A nanobody against a Streptomyces shenzhenensis winged helix-turn-helix protein

The target was a winged helix-turn-helix domain-containing protein from Streptomyces shenzhenensis, possibly a single domain of it.

Target sequence: MTDGHRPAGRLALHPDTRAVTLDGRTVRLSRKEFQLLALFVAEPDTVHTAAELVRRVWHAPPLPEAGPAVDVEVARLRAKLGFPPFLHGRRGAGYRLDASALSEAGPADAEGADPE

Starting nanobody, numbered sequentially along the chain: QVQLQESGGGLVQAGGSLRLSCAASGGTFSSRAMGWFRQAPGKEREFVAASLGSIDFPYYADSVRGRFTISRDNAKNTVYLEMNSLKPEDTAVYYCAASNRRIIRLSRPESYGFWGQGTQVTVSS

A model of the two together, with the target as the first chain:
Amino acid sequence: MTDGHRPAGRLALHPDTRAVTLDGRTVRLSRKEFQLLALFVAEPDTVHTAAELVRRVWHAPPLPEAGPAVDVEVARLRAKLGFPPFLHGRRGAGYRLDASALSEAGPADAEGADPE
Amino acid sequence: QVQLQESGGGLVQAGGSLRLSCAASGGTFSSRAMGWFRQAPGKEREFVAASLGSIDFPYYADSVRGRFTISRDNAKNTVYLEMNSLKPEDTAVYYCAASNRRIIRLSRPESYGFWGQGTQVTVSS
């Protein structure tokens, strides 16, 4: 490695609590906010249109009146995350999350064990 | 520790349907994301579908969206994969997986700390 790496491990999901850890801070999300974030994180560096998000997150046909609901939920997500610079987009243009916001995988087995 | 056992694999004709089951024991099931992965001979294990445990959010690989349905029954500690309109390209060993408590990407095997032994699905042309 010949260049400096910025810390990329800012964001992780906690499905059990519907929360996200961002820069050491844990944020509880609504159901739709978490679903949107989970999709963005699963497909980083990809522009997701409102029509796509209606289909994939709301499981609904992408009727024109459904797009504003997506925009509201993304706005709420952004606000809860503190307007992160890695989550891009606007109404009509779609939304994208930068892969640079994602950390390398953490230790899975140490945290995954449940009490018997 | 979470233990996973797949069942329901077998031989099916192209265009047919099959339902896979994954029974979980030995741990908290309802709070974890559950995933299905598959591996064809000579290929890397690939993501098929996931279901978030505390929220009803099915997520699918593009190649199966519209044909496969993931669901779960928390009372039975079981996750299902209903596979319809099967193609020969769906032939693989199918693995069930349970997520870590802290994950990054649902589609990545690194997000899953617990794995079943797999069940073979063969789709004949």

All structures and outcomes here were predicted by computation and judged at the binding interface, not measured.

1. Combining I55P, N100V and I103L gave a large predicted loss against the starting design. In CDR2, I55 had rested against target R18, R31 and F34. In CDR3, I103 had hydrogen-bonded backbone to backbone with target L13 and touched L13 and P15, while N100 only grazed target A108. The mutant could not be placed reliably on the target, and no single substitution could be blamed.

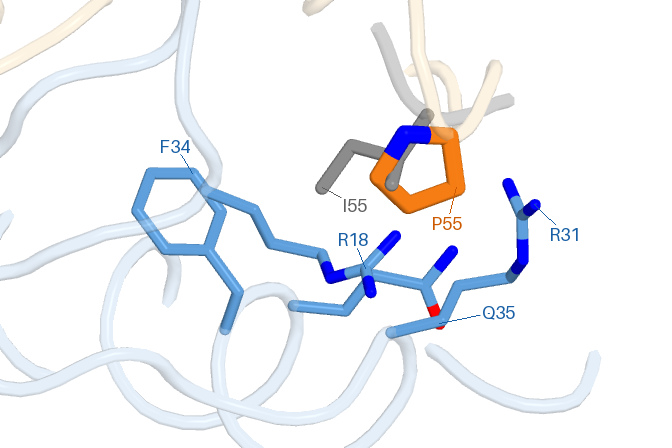
I55P laid onto the earlier pose beside target R18, R31, F34 and Q35, with the old side chain gray, the new one orange and target residues blue. Only one of the repeated predictions is pictured each time, with dashes for its possible hydrogen bonds; the text counts only contacts that most of the models share.

2. With F57L in CDR2, the nanobody was expected to be a weaker binder. The phenylalanine had lain against target Q35 and V57; leucine kept Q35 but traded V57 for L39. Binder Y59 gained hydrogen bonds to the target backbone, but S31 lost its bond to target D16, and L52 left target F34. The aromatic ring may have helped seat the whole loop against this helical surface.

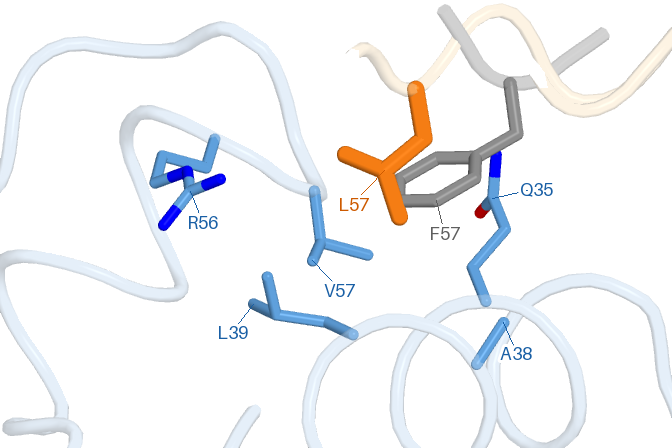
F57L with target Q35, A38, L39 and V57.

3. The mutant carrying I55P, R102K and I103L showed a large predicted loss. CDR3 residue R102 had leaned on target H14, but no dependable complex emerged to show what lysine did there. I55P and I103L were shared with the first mutant, which cast suspicion on them without separating their effects.

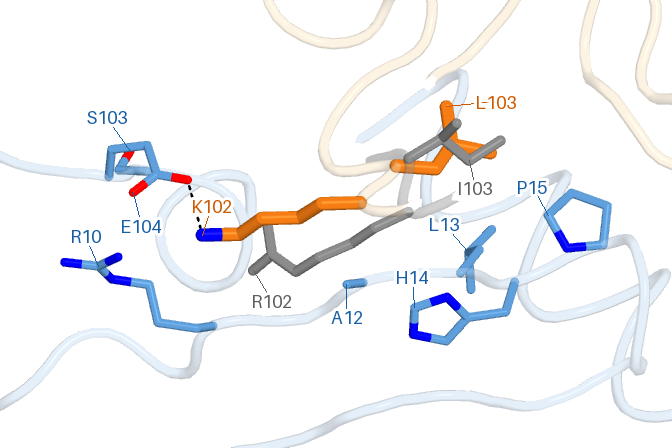
R102K and I103L near target A12, L13, H14 and P15.

4. Pairing N100V with R102K in CDR3 produced a predicted loss. V100 reached target A110, and K102 touched target A12 as well as H14. Elsewhere, binder S31 lost its backbone bond to target D16, and binder F57 and P58 came away from target V57 and H59. The new CDR3 contacts apparently did not make up for those lost by the other loops.

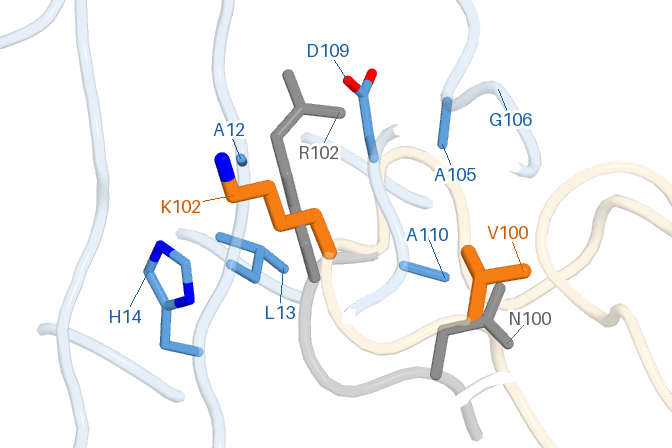
R102K and N100V near target A12, H14 and A110.

5. I103T alone was expected to make a much weaker binder, and the mutant had no reliable docked position. The isoleucine had covered target L13 and P15 while its backbone paired with the strand at L13. Threonine is similarly branched but smaller and polar, so the result suggested that this pairing needed hydrophobic support from the side chain.

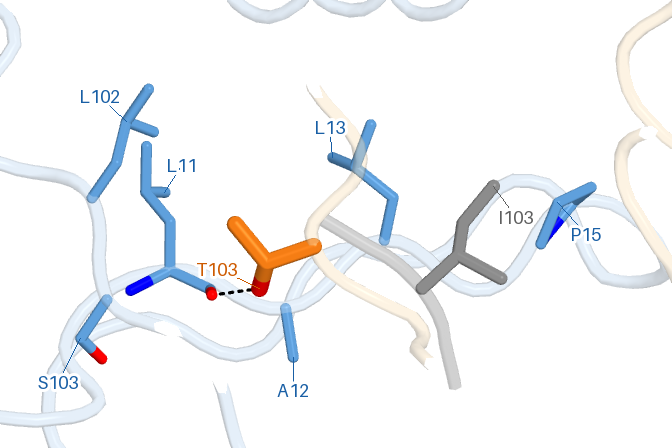
I103T with target L11, L13 and P15.

6. R105S in CDR3 brought a predicted gain and became the current lead. The arginine had hydrogen-bonded to the backbone of target V41 and A42 and lain against target V41, P44 and L102. Serine only brushed V41 and A42, while binder R32 newly pressed against target D114. The contacts did not explain the gain well, though a long, charged side chain may have been costly to fit beside this largely nonpolar helix end.

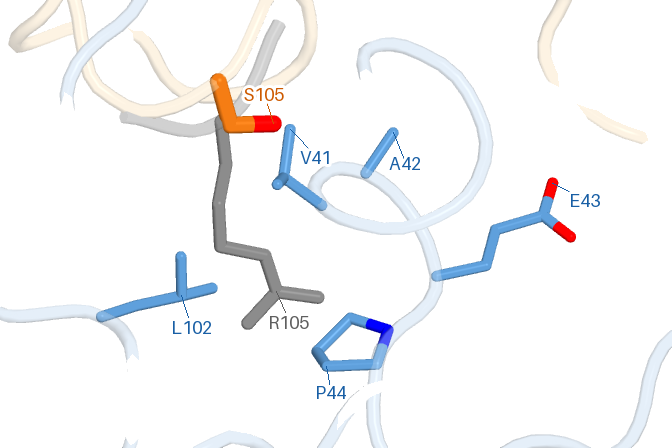
R105S with target V41, A42, P44 and L102.

7. A large predicted loss followed A33P in CDR1. The alanine had sat against target P15, and with proline the complex could no longer be modelled with confidence. Proline removes a backbone NH and restricts the chain, so it may have distorted the base of CDR1 at a spot where a methyl group had fitted.

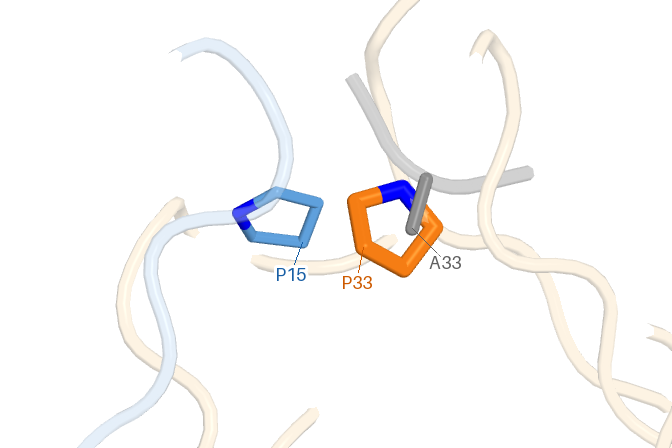
A33P beside target P15.

8. P58T and R102K together were expected to make a stronger binder, and both joined R105S in the current lead. In CDR2, T58 gave up the proline's contact with target H59, while K102 touched target A12 and H14 as arginine had in the preceding lead. Binder I55 gained a backbone hydrogen bond to target Q35 and F57 reached target A38, although R32 lost its salt bridge to target D114. Removing proline may have let CDR2 settle against the helix, but neither substitution was tested alone.

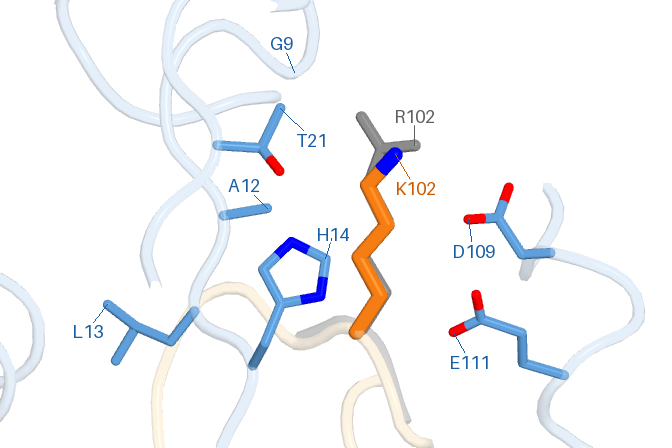
R102K with target A12, L13 and H14.

9. For S105P, the result was a large predicted loss. Serine had by then settled against target V41, whereas the proline mutant found no convincing placement. Since both arginine and serine had been compatible with a complex, the likelier problem was proline's constraint on the CDR3 backbone.

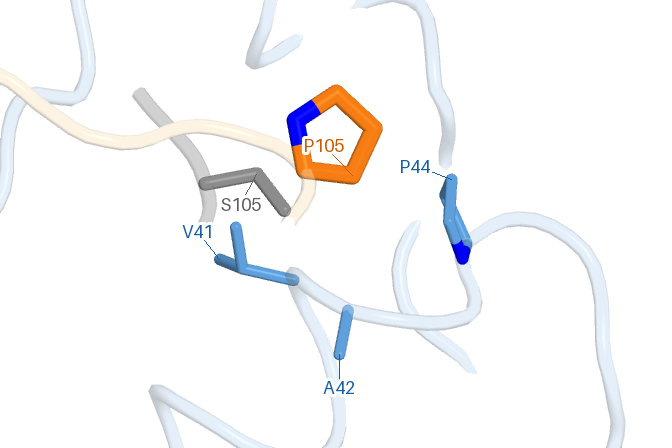
S105P with target V41, A42 and P44.

10. Y59K in CDR2 was expected to yield a much weaker binder. The tyrosine had spread over target L39, A42 and E43 and hydrogen-bonded to E43. Lysine could in principle have paired with that glutamate, yet no credible complex formed. A positive charge seemed a poor replacement for a ring that covered nonpolar surface while also offering a hydroxyl.

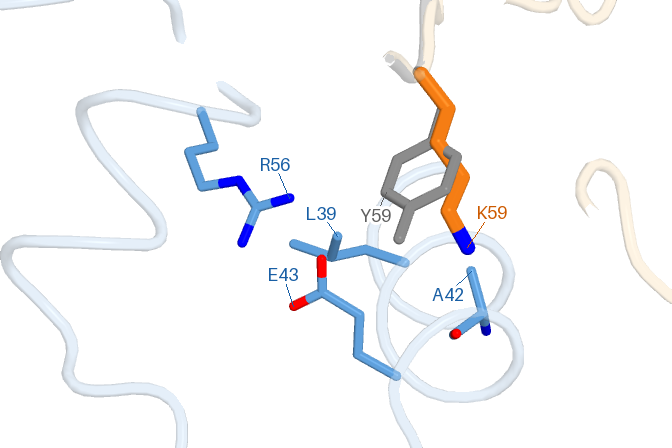
Y59K laid onto the earlier pose beside target L39, A42, E43 and R56.

11. The combination of I55P, N100V and G113A led to a large predicted loss. Binder I55 had touched target R18, R31, F34 and Q35, with its backbone hydrogen-bonded to R31 and Q35; proline kept only a contact with R31. In CDR3, V100 met target A113, and binder position 113 stayed off the target. The lost bonds made a proline-distorted CDR2 a plausible cause, though I55P was not isolated.

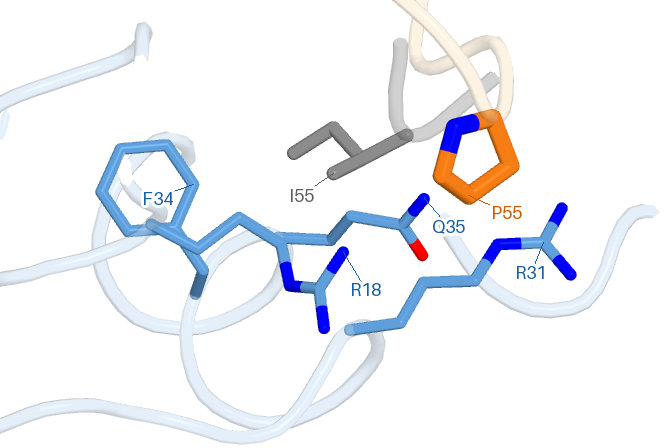
I55P with target R18, R31, F34 and Q35.

12. Introducing I55W, I103Y and S105W gave a large predicted loss and left the binding position unresolved. All three put bulky aromatic rings at occupied sites: position 55 by target R18, R31, F34 and Q35, position 103 by target L13 and P15, and position 105 by target V41. Crowding was a reasonable explanation, but it could not be assigned to one site.

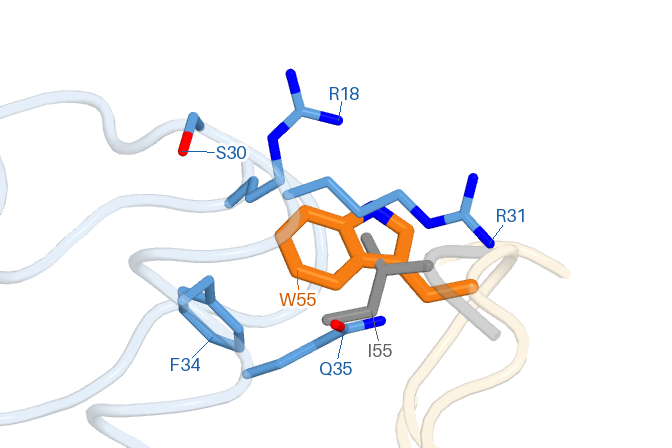
I55W laid onto the earlier pose beside target R18, R31, F34 and Q35.

13. The CDR2 mutant L52Q was expected to be a much weaker binder. Leucine had bridged target P15 and F34, and no well-defined complex remained with glutamine. Those nonpolar side chains offer an amide no hydrogen-bond partner, so this site probably required a hydrophobic residue.

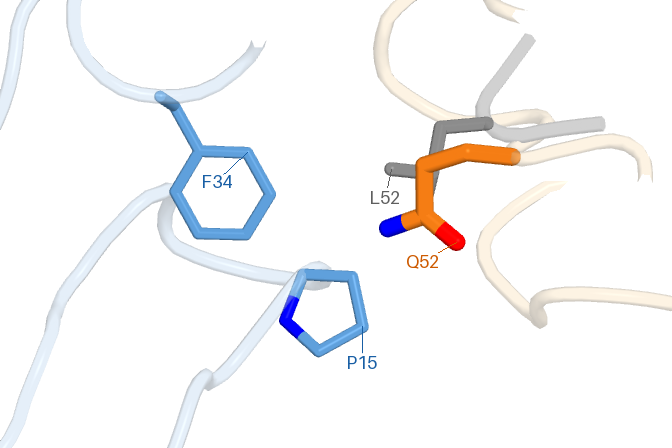
L52Q with target P15 and F34.

14. R101K with G113P, both in CDR3, amounted to a predicted loss. Arginine had formed salt bridges with target D16, D114 and E116, whereas lysine only skimmed the target from L13 to D16. Binder position 113 again made no lasting contact, and binder S31 lost its backbone bond to target D16. Arginine's broader charged group may have suited the acidic cluster better, but an effect of proline on the loop could not be excluded.

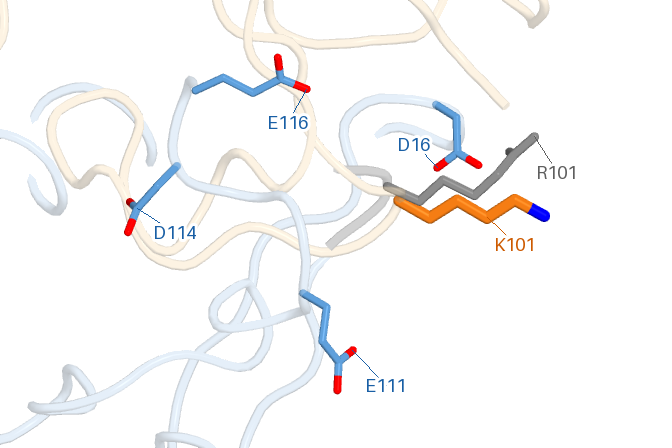
R101K with target D16, E111, D114 and E116.

15. A large predicted loss came from T28A, L52A and R101W, for which no trustworthy complex was obtained. T28 in CDR1 had made no regular target contact. L52A shortened the side chain bridging target P15 and F34, and R101W removed the charge facing target D16, D114 and E116. Either of these two could plausibly have caused the loss.

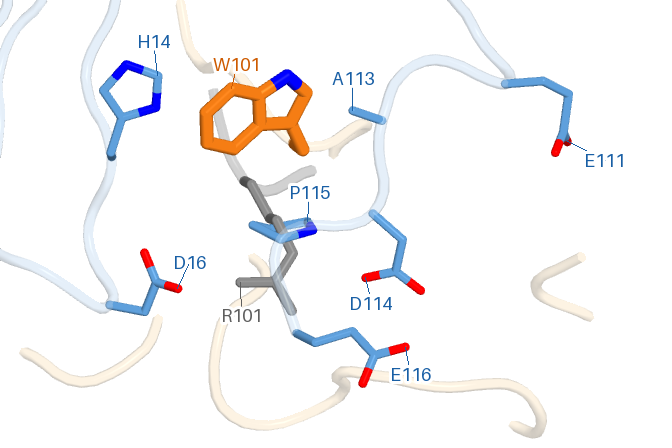
R101W with target D16, D114 and E116.

16. With S31H, K102H and S107W, the mutant was expected to be a much weaker binder. S31 in CDR1 had paired its backbone with target D16; in CDR3, K102 had lain on target A12 and H14, and S107 had just grazed target A42. Each substitution brought a rigid ring close to the target, but with the mutant's placement uncertain, the cause remained open.

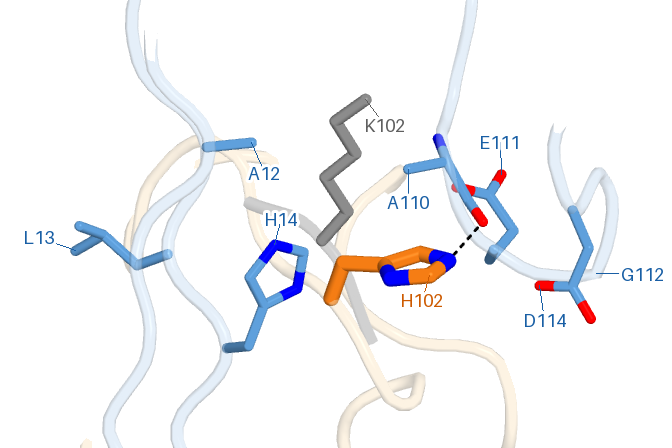
K102H with target A12, L13 and H14.

17. G27T, S54L and I55A delivered a predicted gain, and all three entered the current lead. In CDR2, S54 had only brushed target P15, whereas leucine rested on target D16 and T17. A55 gave up target R31 but still touched R18 and F34 and kept the backbone bond to Q35. T27 in CDR1, like the glycine before it, stayed off the target. A larger residue at 54 beside a smaller one at 55 may have fitted this surface better, though their contributions were not separated.

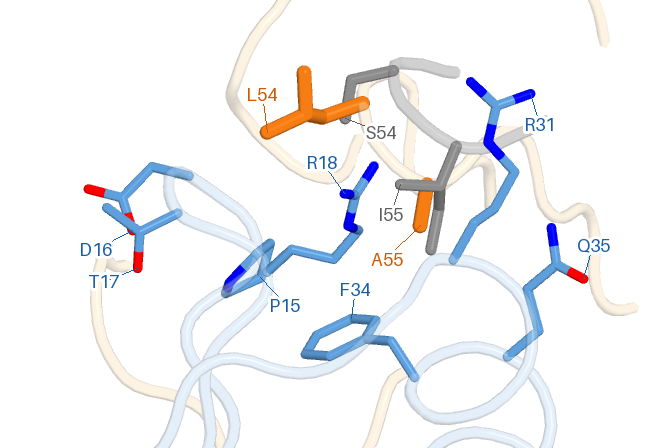
I55A and S54L with target D16, T17, R18, F34 and Q35.

That mutant was the best design overall. It carried G27T, S54L, I55A, P58T, R102K and R105S, had a confidently modelled interface, and showed a large predicted gain over the starting nanobody.

Final sequence: QVQLQESGGGLVQAGGSLRLSCAASGTTFSSRAMGWFRQAPGKEREFVAASLGLADFTYYADSVRGRFTISRDNAKNTVYLEMNSLKPEDTAVYYCAASNRKIISLSRPESYGFWGQGTQVTVSS

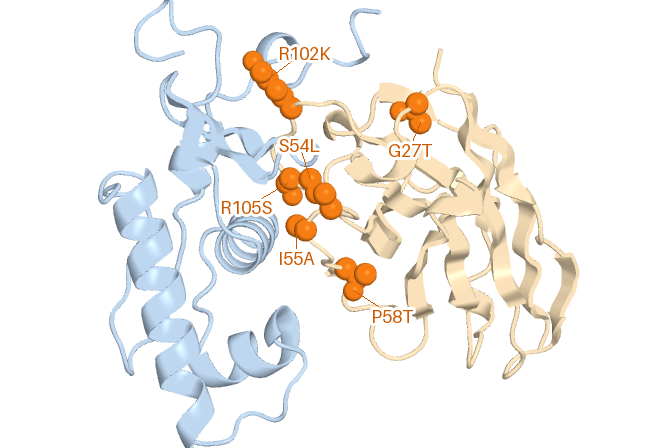
The final complex, with the target pale blue, the binder pale orange and side chains that differ from the start shown as orange spheres.

The predictions favored hydrophobic cover around target L13, P15 and F34, supplied by binder I103, L52 and the small A33. Along the target helix they favored aromatic rings, with binder F57 against Q35 and A38, and binder Y59 over L39 and A42 and hydrogen-bonded to E43. Single substitutions supported each of these five positions. The best design also kept the backbone pairings of binder S31 with target D16 and binder I103 with target L13.

Elsewhere, the predictions favored a small serine at binder position 105, beside target V41. Leucine at 54, alanine at 55, threonine at 58 and lysine at 102 were supported only in combinations. Binder D56 formed a salt bridge with target R31 in the final complex but was never varied. Arginine looked the safer choice at binder position 101, near the target's acidic tail, although its salt bridges did not persist in the final model.

The predictions argued against polar replacements at binder positions 52 and 103, loss of the rings at 57 and 59, and proline at 33 or 105. With less certainty, because they were tried only alongside other substitutions, they also disfavored proline at 55 and new bulky rings at sites already in contact with the target.